# Substitutions in a minibinder against a Roseobacteraceae mobilization protein

The starting design is a 63-residue minibinder whose two helices lie against a largely hydrophobic, helical face of its target, a mobilization protein from Roseobacteraceae.

Target sequence: MATKSKIETQTLKIKVPVDTLARIDAARIAARYRTRTDYMIDSALWGAPVHLSEIAQHIGELGQICNSVLMDDEDSPEHARLEGDEAKKAVRKIIKTCDAISAALRR

Starting design: MEELLEGFSRRELREIVRAQASRARAEFAAILEYLLENPGERPRVTVDPEEVLREIVEEFRRR

Predicted complex (target, then binder):
């Protein structure tokens, strides 16, 4: 309790329909928040918490695409050279993956 | 986006996609690093990959 004196607080009182509160608690528990206050503050500031493994998976997929493009070597016919239509396909895939990451960050 | 890439040779398209891949990898690695160092905070930087592509294409057309 001694550390609480260095953070000033004010009470916010809100009325929440019972069914809505049950939905909030279910979402809070799924996101692994112990208190409603922490969950609501984080959700208001950052949007509903995102699943970090989903974001990390998308970033990993982007990394694999980018590494494949950047390590494209003329010596390997099984790894087709990125020319013409294959380069255009790679551009689309990079854009799509970047957009998916940005969308996940905003949720 | 297809219109941005029209008129380039096969070699030029390869260089354009490599430039975009290099930029995307660096930008999203920085975002991941920020998220790991700042739990619960969202990065203020937004990445617009189509704008990045336009910048790269414009540089190639100046050559």
């Amino acid at each position: 309790m001694a550390t609480k004196s260095k953070i000033e607080t004010q009470t916010l009182k809100i009325k929440v329909p019972v069914d809505t509160l049950a939905r909030i608690d279910a979402a809070r528990i799924a996101a692994r928040y112990r208190t409603r206050t922490d969950y609501m503050i984080d959700s208001a500031l950052w949007g509903a918490p995102v699943h970090l493994s989903e974001i990390a998976q998308h970033i990993g997929e982007l990394g694999q695409i980018c590494n494949s493009v950047l390590m494209d070597d003329e010596d390997s016919p099984e790894h087709a050279r990125l020319e013409g239509d294959e380069a255009k396909k790679a551009v689309r895939k990079i854009i799509k993956t970047c957009d998916a990451i940005s969308a996940a960050l905003r949720r | 986006m297809e219109e941005l890439l029209e008129g380039f040779s096969r070699r030029e398209l390869r260089e354009i996609v490599r430039a975009q891949a290099s930029r995307a990898r660096a930008e999203f690695a920085a975002i991941l690093e920020y998220l790991l160092e700042n739990p619960g905070e969202r990065p203020r930087v937004t990445v617009d990959p189509e704008e990045v592509l336009r910048e790269i294409v414009e540089e190639f057309r100046r050559r």

The binder's first helix supplies most of the contacts. Its Val17 and Ala21 sit near target Val69, and farther along, its Phe28 meets target Leu62, Cys98 and Ile101. The N-terminal loop rests beside target Lys88 and Arg92, while the second helix brings Pro49 up to target Ile95 and Cys98.

All structures and effects here are computed rather than measured, by comparing how a model rates each predicted interface. Each trial makes one substitution in the binder's parent sequence, meaning the best design up to that point.

## Proline 49 to leucine

Changing proline 49 to leucine lowers predicted affinity. The proline ring lies against target Ile95 and Cys98, and with leucine the model cannot place the binder reliably. Hydrophobicity alone seems insufficient, so proline's compact shape or its backbone constraint may matter.

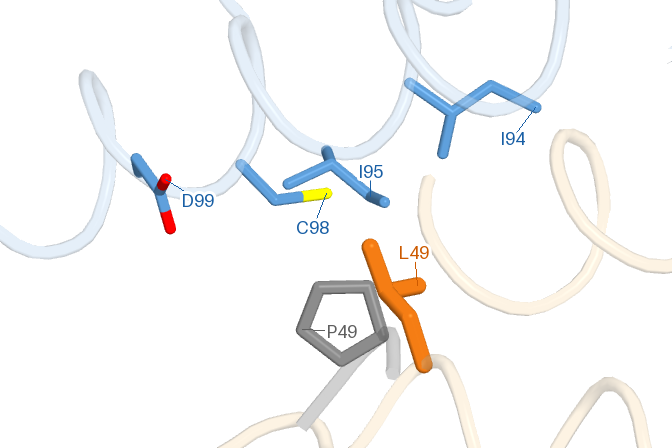
Proline 49 to leucine, with the old side chain in gray, the new one in orange, and target Ile94, Ile95, Cys98 and Asp99 in blue. The close-ups each come from a single predicted structure, whose polar contacts are dashed; the text follows the consensus of the predictions, so the two can differ.

## Glutamine 20 to tyrosine

Substituting tyrosine for glutamine 20 is predicted to impair binding. Gln20 leans on target Ile94, whereas the variant has no dependable docked position. A rigid aromatic ring may need more room than this site offers.

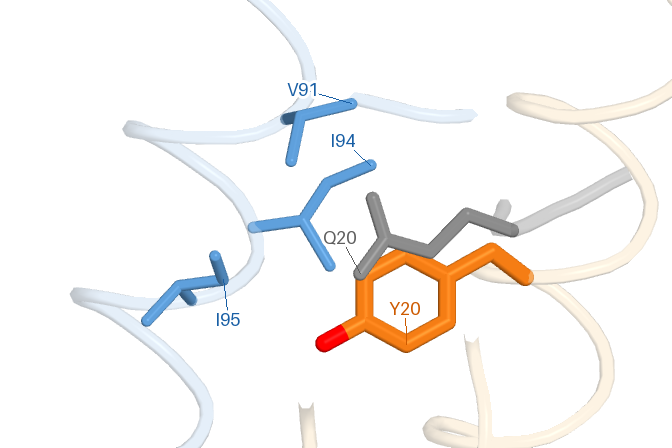
Glutamine 20 to tyrosine, beside target Val91, Ile94 and Ile95.

## Arginine 25 to proline

With arginine 25 changed to proline, the design is less likely to bind, by the model. Arg25 lies across target Cys66 and Leu70 and hydrogen-bonds to Asn67. Proline has neither that reach nor a backbone amide hydrogen, so it probably disturbs the first helix as well, and the modelled complex becomes uncertain.

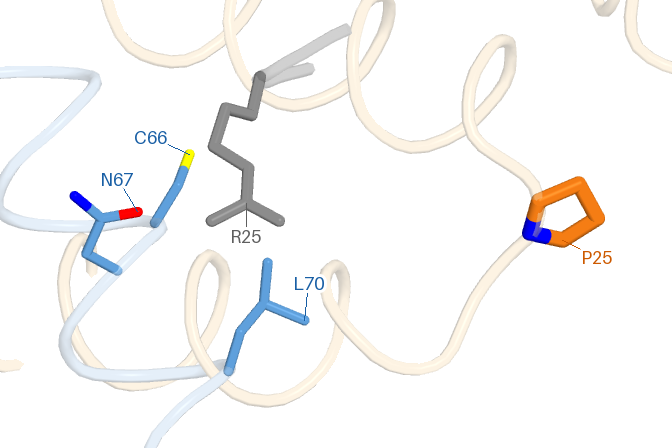
Arginine 25 to proline, overlaid on the parent's pose near target Cys66, Asn67 and Leu70.

## Arginine 25 to tryptophan

Predicted affinity is lower when arginine 25 becomes tryptophan. Again the model finds no convincing arrangement. Tryptophan fits a helix far more readily than proline does, so the two results together suggest that arginine's slender, flexible chain and polar tip are themselves useful.

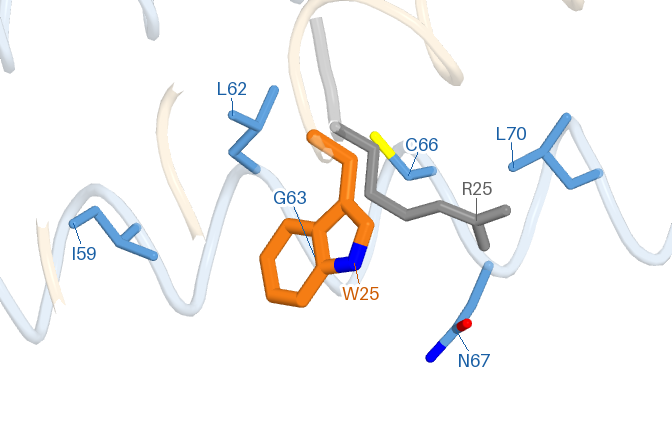
Arginine 25 to tryptophan, among target Leu62, Cys66, Asn67 and Leu70.

## Glutamate 50 to arginine

Changing glutamate 50 to arginine is predicted to improve binding. Glu50, in the second helix, has no consistent partner, whereas Arg50 rests on target Ile95 and forms a salt bridge with Asp99. The likely benefit is a positive charge facing an acid, carried on a stalk that covers hydrophobic surface.

Elsewhere, binder Glu2 settles against target Lys88 and Arg92, while binder Leu5 and Val17 leave target Val91. This variant becomes the parent sequence.

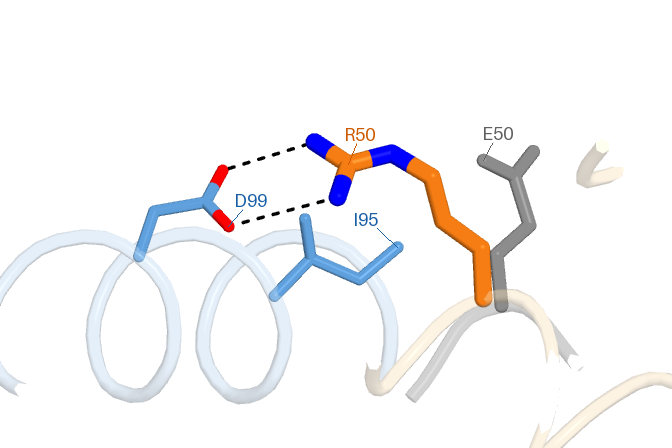
Glutamate 50 to arginine, with target Ile95 and Asp99.

## Arginine 50 to asparagine

Replacing the new arginine 50 with asparagine is predicted to diminish binding. The short, neutral side chain only grazes target Ile95 and loses the salt bridge to Asp99. Binder Leu36 also parts from target Leu52. The result supports a need for length and positive charge, though it cannot separate the two, and Arg50 stays.

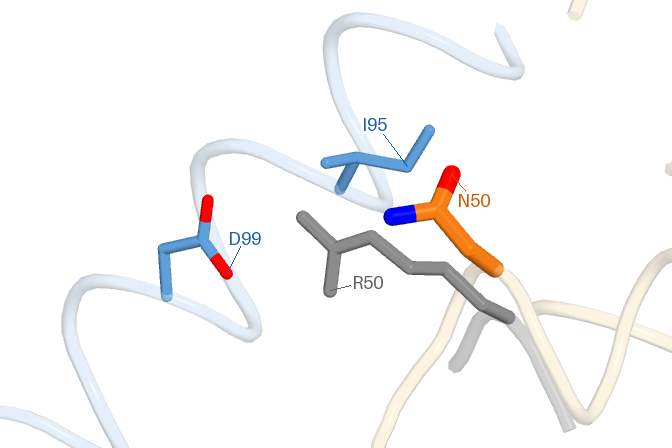
Arginine 50 to asparagine, with target Ile95 and Asp99.

## Alanine 24 to leucine

Alanine 24 to leucine gives a lower predicted affinity. The alanine just brushes target Leu62 and Cys98, and leucine makes fuller contact with Cys98. However, binder Arg10 loses target Leu82 and binder Leu36 loses target Leu52. Extra bulk in the middle of the helix may loosen both ends.

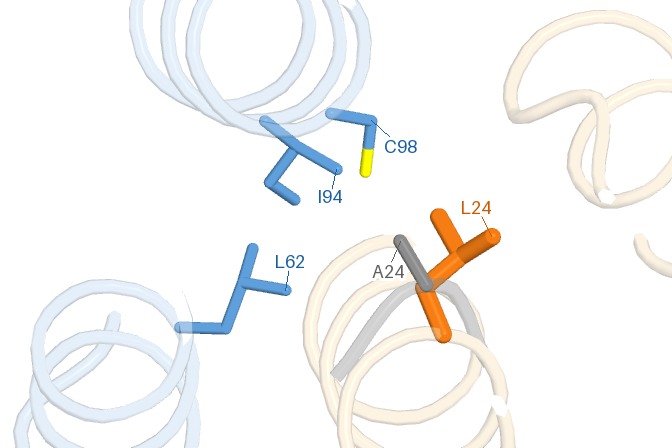
Alanine 24 to leucine, near target Leu62, Ile94 and Cys98.

## Glutamate 6 to proline

Turning glutamate 6 into proline makes the design far less likely to bind, by the model. Glu6 has no lasting contact with the target, so lost contacts do not explain why the variant cannot be docked with confidence. Proline may distort the loop that positions binder Glu2 and Leu5.

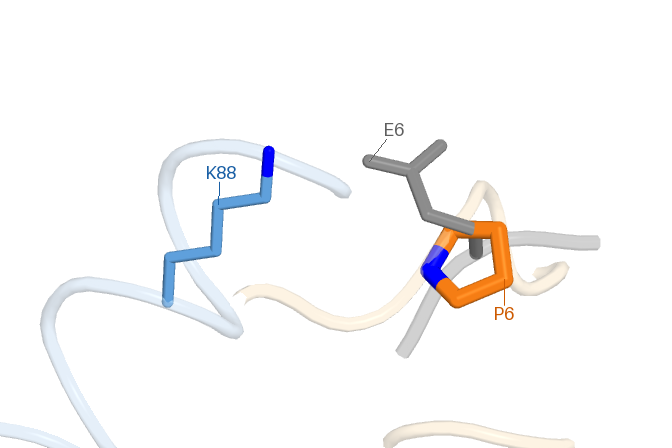
Glutamate 6 to proline, overlaid on the parent's pose beside target Lys88.

## Arginine 42 to histidine

With histidine in place of arginine 42, predicted affinity is much lower. In the parent sequence this loop arginine only skims target Trp46, Gly47, Ala48 and Arg106, which hardly accounts for so large a drop or for the variant's uncertain placement. In the starting design it hydrogen-bonds to the backbone at the target's C-terminus, so its reach or charge may count.

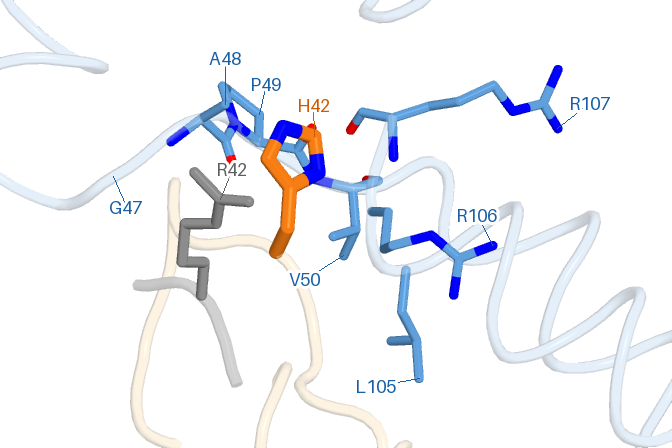
Arginine 42 to histidine, overlaid on the parent's pose near target Gly47, Ala48, Arg106 and Arg107.

## Glutamine 20 to arginine

Glutamine 20 to arginine is predicted to impair binding severely. The glutamine's contact with target Ile94 gives way to a complex the model cannot define. Arginine and tyrosine differ chemically but are both larger than glutamine, which points to limited space.

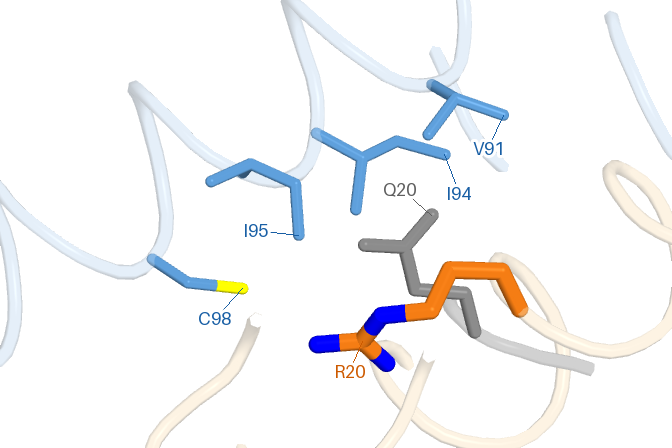
Glutamine 20 to arginine, beside target Val91, Ile94, Ile95 and Cys98.

## Arginine 14 to tyrosine

Exchanging arginine 14 for tyrosine lowers predicted affinity. Arg14 touches target Val69, while the ring lies on target Leu70 and Leu82 instead, and binder Val17 loses target Ala90. The new hydrophobic contacts may come at the cost of how the next helical turn sits.

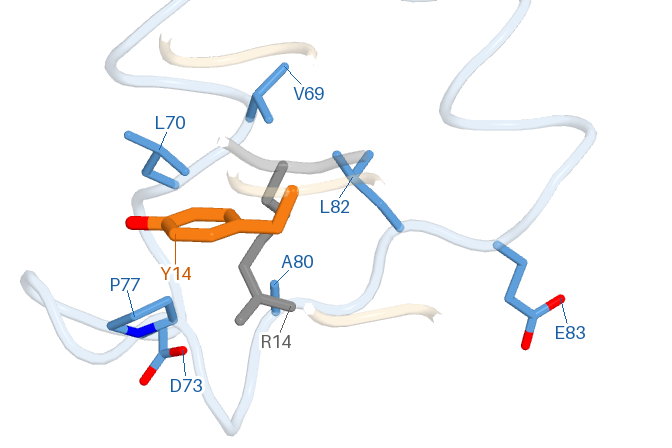
Arginine 14 to tyrosine, near target Val69, Leu70, Asp73 and Leu82.

## Glutamate 2 to lysine

When glutamate 2 becomes lysine, the model finds the design much less likely to bind. Glu2 lies against target Lys88 and Arg92, forming a salt bridge with the latter, and the variant has no trustworthy pose. Repulsion from those two basic residues is the natural reading.

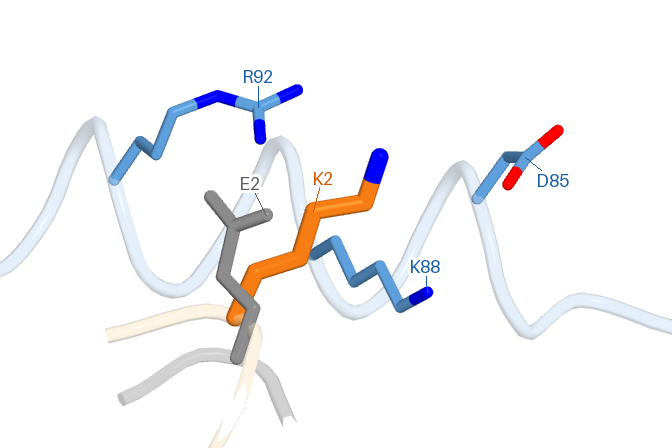
Glutamate 2 to lysine, overlaid on the parent's pose with target Asp85, Lys88 and Arg92.

## Glutamate 2 to tyrosine

Glutamate 2 to tyrosine leaves predicted affinity essentially unchanged. The salt bridge goes, but the ring rests on target Lys88 and Val91. Binder Met1 gains target Ile95, and binder Leu53 loses target Val91. Packing can apparently stand in for the ion pair, which suggests that lysine's main problem is its positive charge. The parent sequence keeps Glu2.

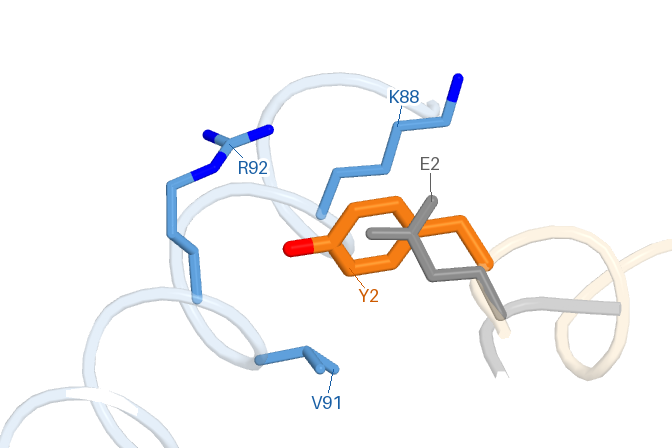
Glutamate 2 to tyrosine, with target Lys88, Val91 and Arg92.

## Phenylalanine 28 to leucine

Changing phenylalanine 28 to leucine is predicted to diminish binding sharply. The ring spans target Ile59, Cys98, Ile101 and Leu105, bridging two helices, and without it the binder's position is in doubt. Leucine is also hydrophobic but probably too small to fill this site.

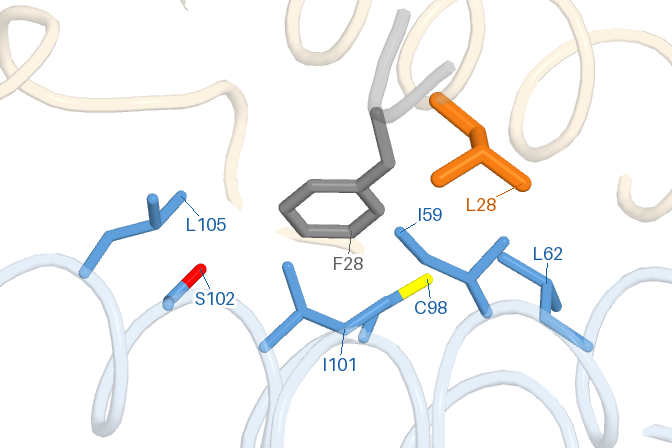
Phenylalanine 28 to leucine, among target Ile59, Leu62, Cys98, Ile101 and Leu105.

## Serine 22 to phenylalanine

Predicted affinity falls with serine 22 changed to phenylalanine. The serine scarcely reaches target Cys66, whereas the ring lies on target Leu70. Binder Met1 and Val17 gain contacts too, but binder Glu2 loses its packing against target Lys88 and Arg92, and binder Leu5 leaves target Ala87. That shift of the N-terminal loop may outweigh the gains.

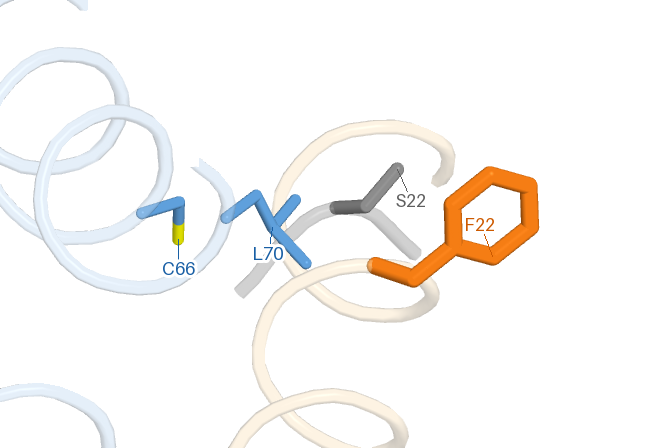
Serine 22 to phenylalanine, beside target Cys66 and Leu70.

## Arginine 18 to phenylalanine

Changing arginine 18 to phenylalanine is predicted to boost binding greatly. Arg18 lies over target Val69 and Leu70, and the ring keeps both contacts while adding Cys66. Binder Val17 also picks up target Val69, and binder Leu5 regains target Val91, although binder Arg10 trades target Leu82 for a place near target Arg81.

This nonpolar patch probably suits an aromatic ring better than a charged group, which is costly to take out of water. Phe18 joins Arg50 in the parent sequence.

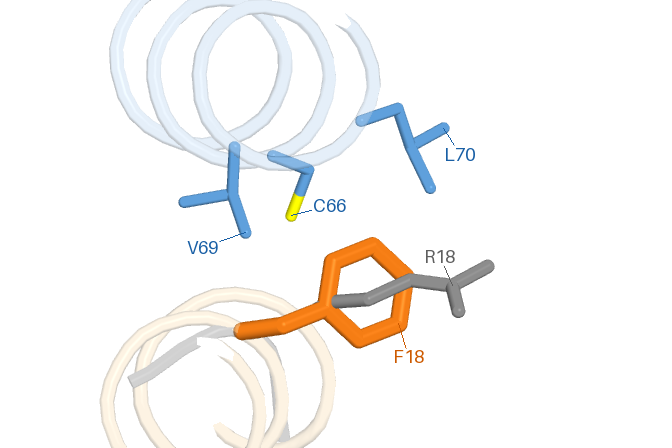
Arginine 18 to phenylalanine, with target Cys66, Val69 and Leu70.

## Arginine 10 to asparagine

With arginine 10 changed to asparagine, the design is about as likely to bind as before, by the model. The substitution removes a positive charge near target Arg81 and adds a contact with target Glu83. Perhaps water screens the two arginines well enough that there is little repulsion to relieve. Arg10 is retained.

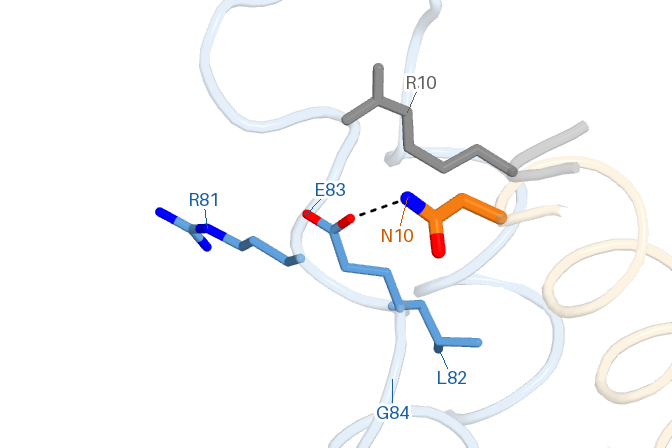
Arginine 10 to asparagine, near target Arg81, Leu82, Glu83 and Gly84.

## Glutamate 6 to aspartate

Shortening glutamate 6 to aspartate makes no appreciable difference to predicted affinity. A glancing contact with target Lys88 becomes a salt bridge. Binder Arg10 leaves target Arg81 to hydrogen-bond with the backbone of target Asp73, and binder Arg14 pairs with target Glu74. These polar contacts may do little more than replace interactions with water, and the substitution is not carried forward.

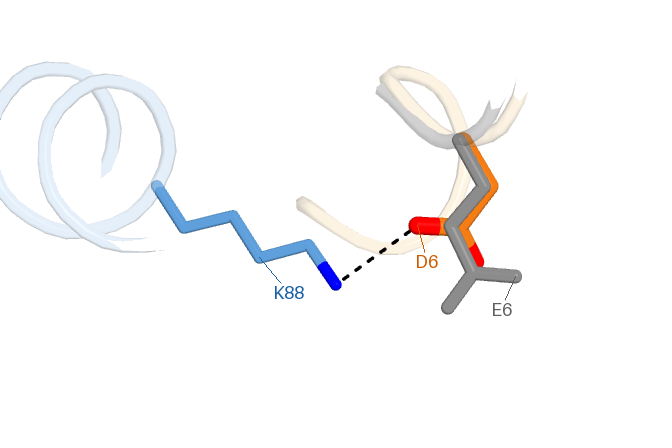
Glutamate 6 to aspartate, beside target Lys88.

## The design with glutamate 50 to arginine and arginine 18 to phenylalanine

The best design overall carries these two substitutions. Its predicted affinity is far higher than that of the starting design, and its interface is modelled with confidence.

Final sequence: MEELLEGFSRRELREIVFAQASRARAEFAAILEYLLENPGERPRVTVDPREVLREIVEEFRRR

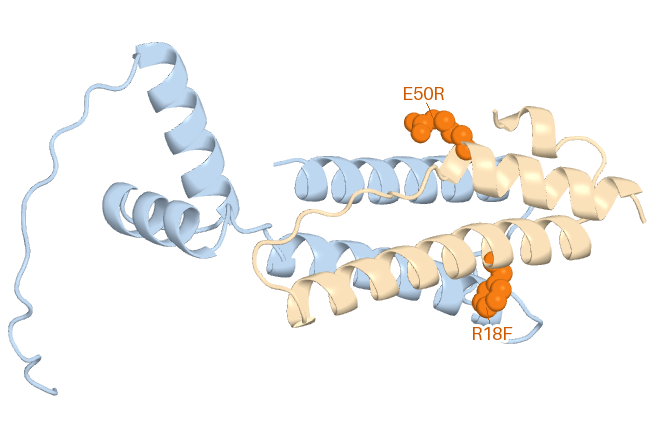
The whole final complex, with the target in pale blue, the binder in pale orange, and binder Phe18 and Arg50 as orange spheres.

## What this target wants from a binder

The predictions favor a helix that lays nonpolar side chains along the target's hydrophobic face. Binder Phe18 covers target Cys66, Val69 and Leu70, and binder Phe28 sits among target Ile59, Cys98, Ile101 and Leu105, where leucine is a poor replacement. The binder's Val17, Ala21, Ile31, Leu32, Leu35 and Leu36 extend this surface, though no trial tests them.

Around that core, the model prefers a long, positive side chain at binder position 50, facing target Asp99, and accepts glutamate or tyrosine at binder position 2, beside target Lys88 and Arg92. It also favors keeping the binder's Arg14, Arg25, Arg42 and Pro49 over the alternatives tried.

The predictions argue against lysine at binder position 2, proline at 6 or 25, and added bulk at 20, 22 or 24. Extra peripheral salt bridges need not raise predicted affinity, and a new hydrophobic contact appears to help only where the rest of the interface can accommodate it.